# A minibinder against a YbjN domain

A tryptophan sits on one of our target's helices, and side chains from two helices of the starting binder gather around its broad ring. The target is a YbjN domain-containing protein from Alphaproteobacteria, and our minibinder has 89 residues.

Here is the target: MKHTKVENLDIPYNPLDVIEDIIISNGWEFERDKNKNLHVEVGGNWCEYQLSFGYNEANNIIYISCALDIRISQQKHKEVFSLLAKINEKLTLGHFEVWLEDGWPIYRCSIPFTPNLQLCKKQIERISALTLEECDKFYPAFQFLAWGDKDANESIRNLMLETKGEV

And here is the starting design: NFLEKKMKELMKLFMEILIILEALAKILHDDDSSDSDDDDDEEKYLENELMNLMKEYMRLMRQFRRKLGGGDDRRKEFIELFRRYILQQ

Folding the sequences together gives this model.
């Protein structure tokens, strides 16, 4: 064949519509916001997580994020940066961040999407499970930072990050 | 006040959970020694305690968060911030 086949035969395809079908098939409660992003409340070991999916059509990127129901004081900026550096070096996929003005700890992962390919349900479920697993694993560190004082934070934070790679 | 007392109660429970996590980490670090039945029983006991405490923590945190203003307000706040921070709009 003389060209990349039928590159324009795919009708407008929003991968969030496929993700919504996955969410519905699993019986999960969700909502769409004004920009058609998907927001799912998922029970975890520590809180109800806000698992969210967005789509950047211009770059063909699916955004996956998960908010921890913790509010970290702006006065803890330096402790937050230190914690984030230690956590993120242990991650294979994605990263944690804290929206400093709002105090929200967020895990986020971005996935390139190829419009001509079907979005694999099992891959979305796997990435969502990984996201929730990382949130469950590191939630205690963020919660302790939010509640603890300086001396207690340092001692317990070292324990929760394990000594495997760092304090 | 009531919310302050509830938060202190939650902090105590959270610290108990962390103590158990520390104890479990020490057992796993020590697991290459000739395995004694005492270590297996202690690990199983601590894992069961952890599960019970995490369930109680989650129950109390749901009550605490509900009294702070309801989940709808927090969810609406997050949805608005998601657009600003994640989608860069």
């Amino acid at each position: 064949m003389k060209h990349t086949k039928v590159e324009n035969l795919d009708i407008p395809y929003n991968p969030l519509d496929v993700i919504e079908d996955i969410i519905i098939s699993n019986g999960w409660e969700f909502e769409r916001d004004k920009n058609k992003n998907l927001h799912v409340e998922v029970g975890g070991n520590w809180c109800e997580y806000q698992l969210s999916f967005g789509y950047n059509e211009a770059n063909n990127i699916i955004y996956i994020s998960c908010a921890l129901d913790i509010r970290i004081s702006q006065q803890k900026h330096k402790e937050v940066f230190s914690l984030l550096a230690k956590i993120n070096e242990k991650l294979t996929l994605g990263h944690f961040e804290v929206w400093l003005e709002d105090g929200w700890p967020i895990y986020r992962c971005s996935i390139p999407f190829t419009p001509n390919l079907q979005l694999c349900k099992k891959q979305i479920e796997r990435i969502s499970a990984l996201t929730l697993e990382e949130c469950d694993k590191f939630y205690p560190a963020f919660q302790f930072l939010a509640w603890g004082d300086k001396d207690a934070n340092e001692s317990i934070r070292n324990l929760m990050l394990e000594t495997k790679g760092e304090v | 006040n009531f919310l302050e007392k509830k938060m202190k109660e939650l902090m105590k429970l959270f610290m108990e959970i962390l103590i158990i996590l520390e104890a479990l980490a020490k057992i796993l670090h020590d697991d290459d020694s000739s395995d004694s039945d005492d270590d297996d029983d202690e690990e199983k006991y601590l894992e069961n305690e952890l599960m019970n405490l995490m369930k109680e923590y989650m129950r109390l945190m749901r009550q605490f968060r509900r009294k702070l203003g309801g989940g709808d307000d927090r969810r609406k706040e997050f949805i608005e911030l998601f657009r600003r921070y994640i989608l860069q709009q």

That tryptophan is the target's Trp147. Binder helices 1 and 2 cover it and nearby Trp46, while helix 3 lies across the target's sheet. Every structure and outcome you will meet here is computed, and none is measured. We compare each variant with the baseline, the best design so far.

## Helix 3 and the sheet

We begin by changing the binder's arginine 74 to glutamate, and predicted affinity decreases. The arginine forms a salt bridge with the target's Asp69 and rests against Trp104, despite the like charge of nearby Arg71. With glutamate, the binder cannot be placed reliably. We can only infer that an acid is unwelcome beside Asp69.

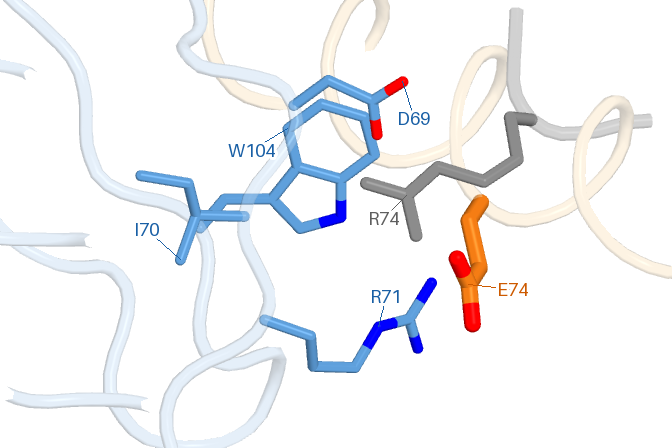
Arginine 74 (gray) to glutamate (orange), overlaid on the earlier pose, with the target's Asp69, Arg71 and Trp104 in blue. Each close-up shows one of several predicted models, with close polar atoms joined by dashes; the text counts only contacts that most of the models share.

Changing phenylalanine 82 to tyrosine is predicted to be helpful. The ring keeps its contacts with the target's Asn37, His39 and Ser52, and where it simply touched Gly54, it now hydrogen-bonds to that residue's backbone. A hydroxyl seems to suit this polar patch, even though binder Tyr57 loses its bond to target Gln143. This variant becomes the baseline.

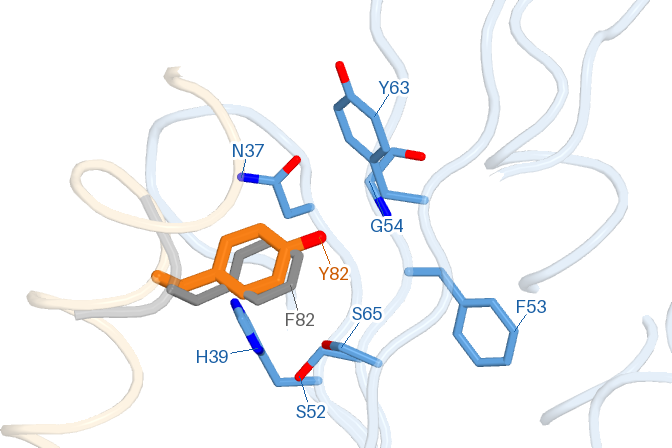
Phenylalanine 82 to tyrosine, with the target's Asn37, His39, Ser52 and Gly54.

## The tryptophan patch and the ends of helix 3

On helix 2, tyrosine 57 to histidine underperforms in silico. In the baseline, the tyrosine touches the target's Trp46 and Trp147 and hydrogen-bonds to Tyr139. Histidine stays against Trp46 and bonds to its backbone, but gives up the other partners. The shorter ring probably cannot span the patch.

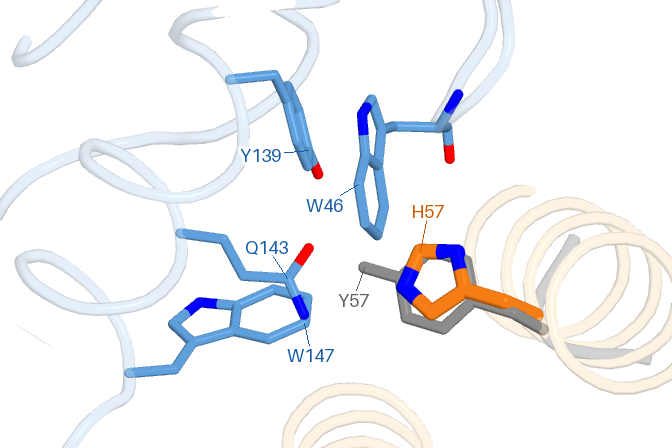
Tyrosine 57 to histidine, with the target's Trp46, Tyr139 and Trp147.

Near the binder's C-terminus, leucine 87 to tyrosine leaves predicted affinity about the same. Leucine only grazes the target's Asn35 and Asn37, whereas tyrosine meets Tyr63 and hydrogen-bonds to Asn37 and the Tyr55 backbone. The contacts don't explain why this brings no gain, and we keep leucine.

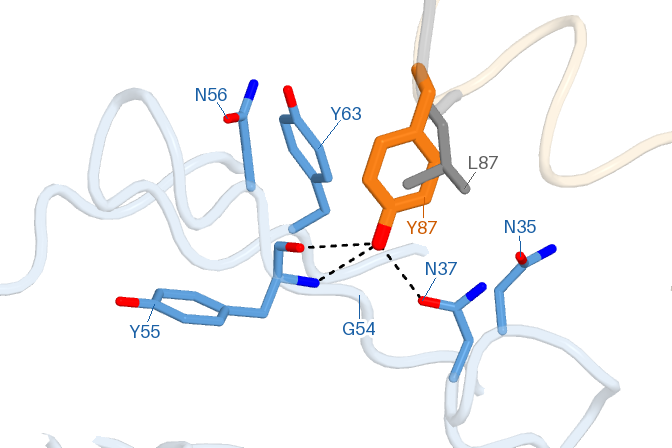
Leucine 87 to tyrosine, with the target's Asn37, Tyr55 and Tyr63.

On helix 1, phenylalanine 14 to tyrosine is predicted to be very harmful. The phenylalanine nestles among the target's Trp46, Pro140, Gln143, Phe144 and Trp147, and with tyrosine no dependable binding arrangement emerges. This pocket may have no room for anything longer.

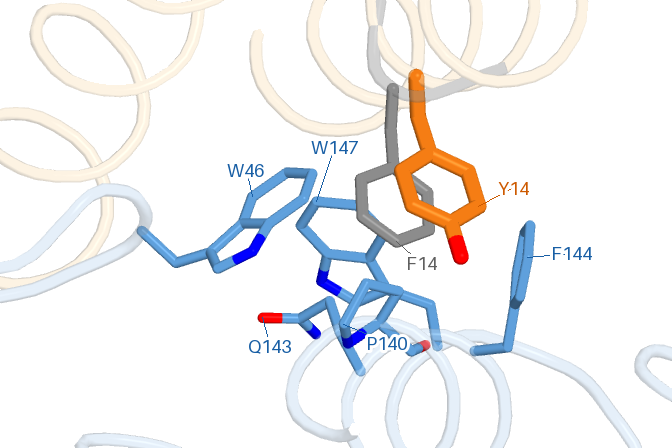
Phenylalanine 14 to tyrosine, overlaid on the earlier pose, with the target's Trp46, Pro140, Gln143, Phe144 and Trp147.

With arginine 74 to asparagine, predicted affinity decreases sharply. The baseline's arginine leans on the target's Trp104, while asparagine finds no lasting partner. The binder shifts, and although new contacts form, its Arg62 and Arg75 lose their salt bridges to target Glu48 and Glu31. Reach, charge or both appear to matter here.

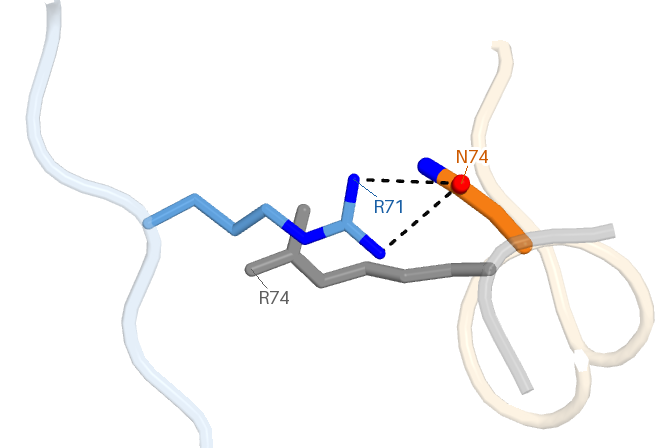
Arginine 74 to asparagine, with the old binder overlaid on the new pose near the target's Arg71.

Leucine 18 to aspartate also underperforms badly in silico. Leucine lies against the target's Pro140 and Phe144, but aspartate holds on to nothing. The binder moves, and its Met7, Leu10 and Met11 all leave Trp147. Burying a charge on a greasy surface is costly, which likely explains the retreat.

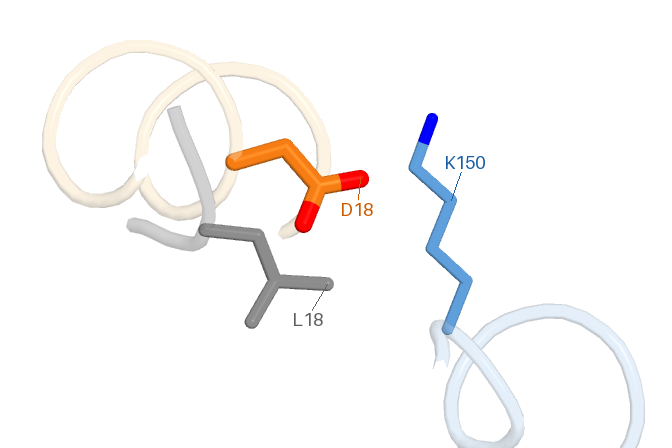
Leucine 18 to aspartate, with the old binder overlaid on the new pose near the target's Lys150.

## Along helix 3 and the loop before it

What about arginine 74 to histidine? Predicted affinity decreases. Where arginine rests on the target's Trp104, histidine merely brushes it, along with Asp69 and Arg71. Like glutamate and asparagine, histidine is shorter than arginine and lacks a dependable positive charge, so the same explanation may cover them all.

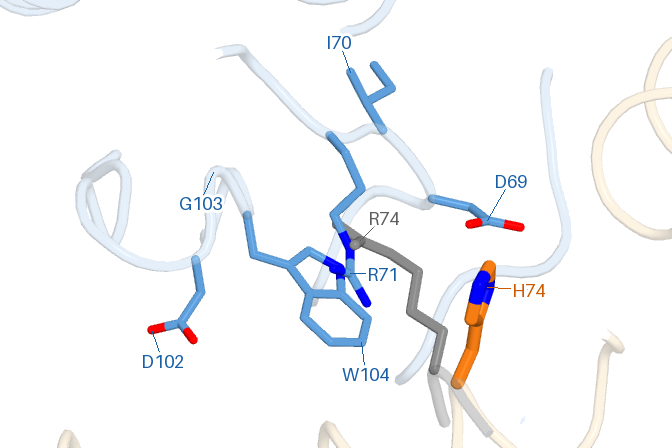
Arginine 74 to histidine, with the target's Asp69, Arg71 and Trp104.

Tyrosine 85 to arginine is predicted to be harmless, with no real gain. Both side chains lie against the target's Trp99, and the hydrogen bond to Asp102 becomes a salt bridge. Arginine apparently does the same job, so the baseline stands.

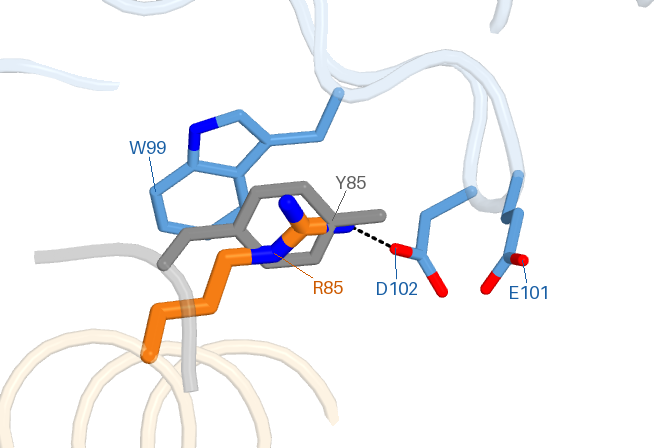
Tyrosine 85 to arginine, with the target's Trp99 and Asp102.

Change that same tyrosine 85 to leucine, and the variant underperforms in silico. Leucine still touches the target's Trp99 but cannot bond to Asp102, and the binder settles differently. Together, these variants suggest that the position needs a long side chain with a polar tip.

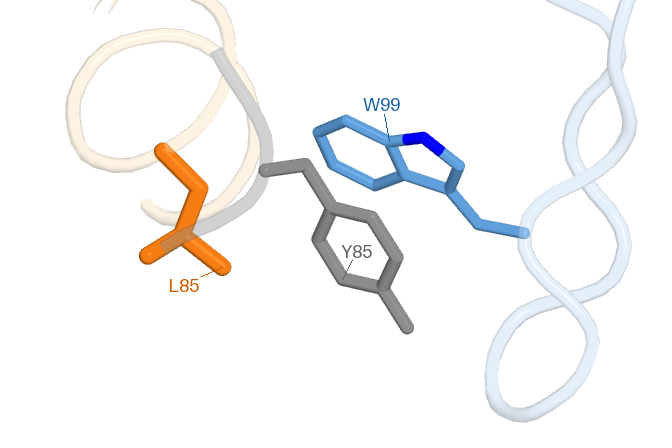
Tyrosine 85 to leucine, with the old binder overlaid on the new pose near the target's Trp99.

Phenylalanine 78 to methionine is predicted to be harmful. Methionine keeps the ring's neighbors on the target, Gln50, Ala67, Trp99 and Trp104, and adds Ile106, while binder Tyr57 loses its bond to Tyr139. The local contacts hardly explain the decline. Perhaps a rigid, flat ring fits beside tryptophans better than a flexible chain does.

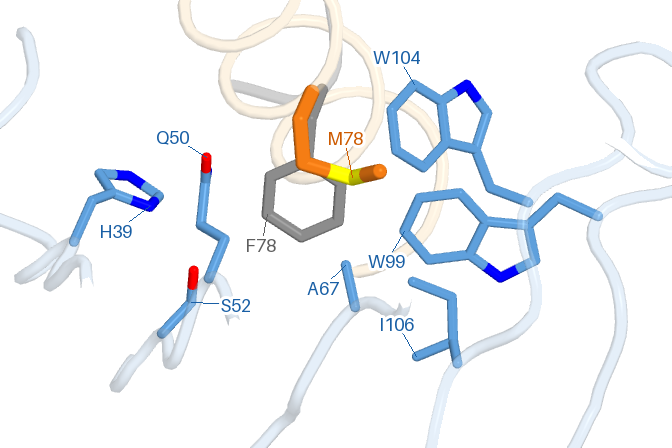
Phenylalanine 78 to methionine, with the target's Gln50, Ala67, Trp99, Trp104 and Ile106.

For arginine 75 to tryptophan, predicted affinity decreases steeply. Arginine pairs with the target's Glu31, and with tryptophan the binder's placement becomes uncertain. Losing the charge could be responsible, as could forcing a bulky ring onto a polar surface.

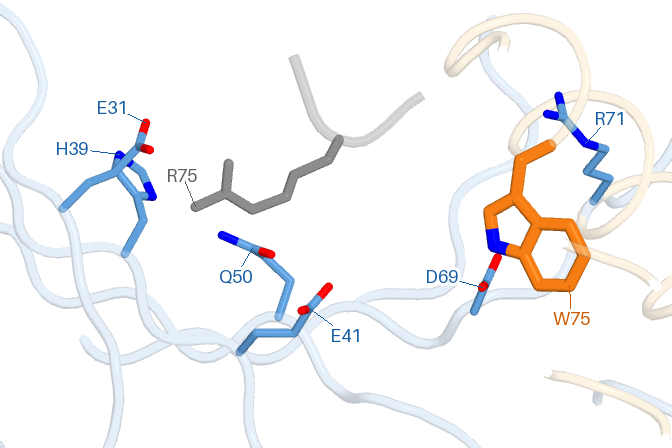
Arginine 75 to tryptophan, overlaid on the earlier pose, with the target's Glu31, His39 and Glu41.

In the binder's loop, glycine 70 to proline underperforms in silico. Neither residue makes sustained contact with the target. Proline restricts the backbone and may reposition helix 3, whose Arg83 now approaches the like charge of target Lys34, but that link is an inference.

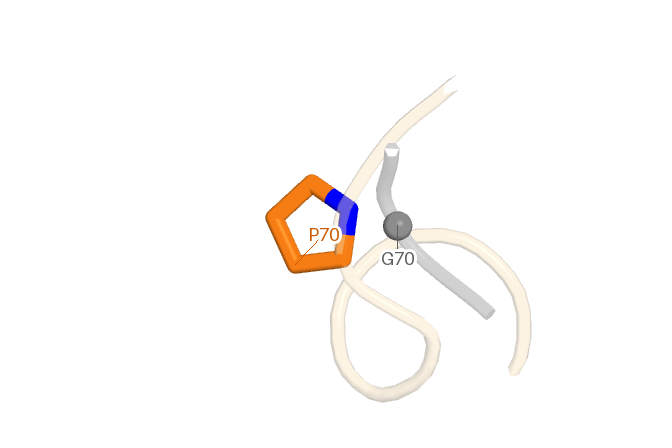
Glycine 70 to proline, with the old binder overlaid on the new pose and no target residue near enough to draw.

## Helix 1 and the target's helices

Phenylalanine 14 to threonine outperforms the baseline in silico. Threonine gives up the target's Trp147, keeps Trp46, Pro140 and Phe144, and hydrogen-bonds to Gln143. The binder shifts, losing some contacts with Trp46 but bringing its Met11 against target Gln143, Phe144 and Gly148. Recall how tyrosine fared: a hydroxyl seems welcome here on a short side chain, which may let the helix settle closer. We carry this change forward.

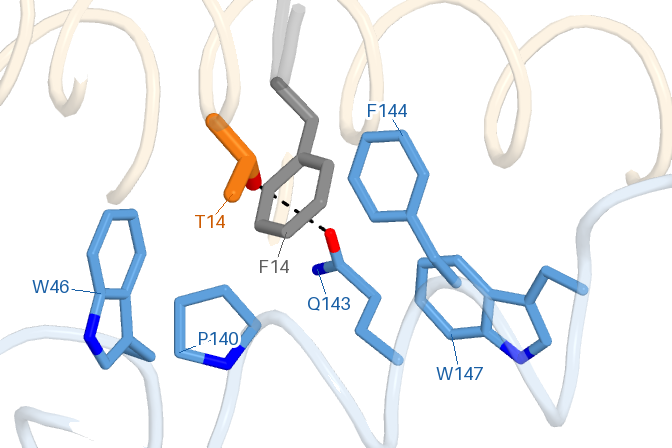
Phenylalanine 14 to threonine, with the target's Trp46, Pro140, Gln143, Phe144 and Trp147.

With glutamate 22 to leucine, predicted affinity increases. Either residue only skims the target's Leu159, so direct contact explains little. Elsewhere, binder Leu18 gains target Ile156, Arg74 regains Asp69, and Arg75 switches from Asp69 back to Glu31. Removing a charge beside a hydrophobic patch may help the binder seat itself. We keep this change too.

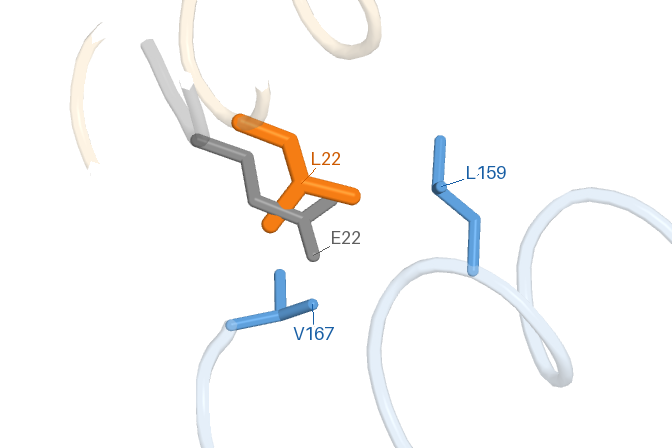
Glutamate 22 to leucine, with the target's Leu159 and Val167.

## The whole interface

Our best design combines phenylalanine 82 to tyrosine, phenylalanine 14 to threonine and glutamate 22 to leucine. It far outperforms the start in silico, and its interface is predicted with confidence.

Its sequence is: NFLEKKMKELMKLTMEILIILLALAKILHDDDSSDSDDDDDEEKYLENELMNLMKEYMRLMRQFRRKLGGGDDRRKEFIELYRRYILQQ

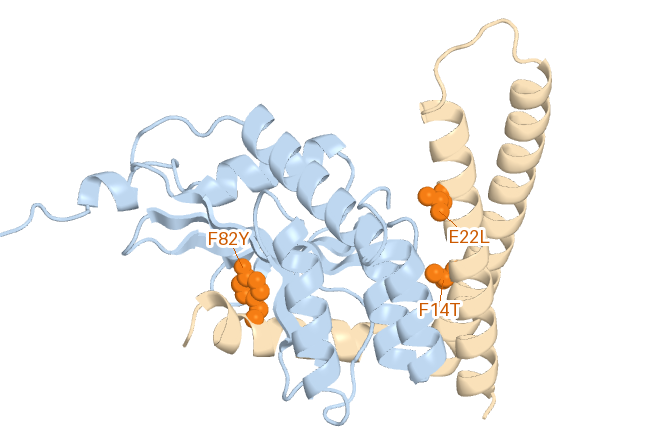
The final complex, with the target in pale blue, the binder in pale orange and the changed side chains as orange spheres.

So what does this target want? Over its helices, the predictions favor a mostly hydrophobic binder face, with Met7, Leu10 and Met11 around target Trp147, Leu18 against Pro140 and Ile156, and leucine over glutamate at 22. Within that face, they favor a small hydrogen-bonding residue at 14 and tyrosine over histidine at 57.

Across the sheet, they favor phenylalanine at binder position 78, tyrosine at 82 to reach the target's Gly54 backbone, and tyrosine or arginine at 85 to span Trp99 and Asp102. Arginines at 74 and 75 face the target's Asp69 and Glu31. The predictions argue against replacing those arginines, and against an acid at 18, a larger ring at 14, a purely hydrophobic residue at 85 or proline at 70.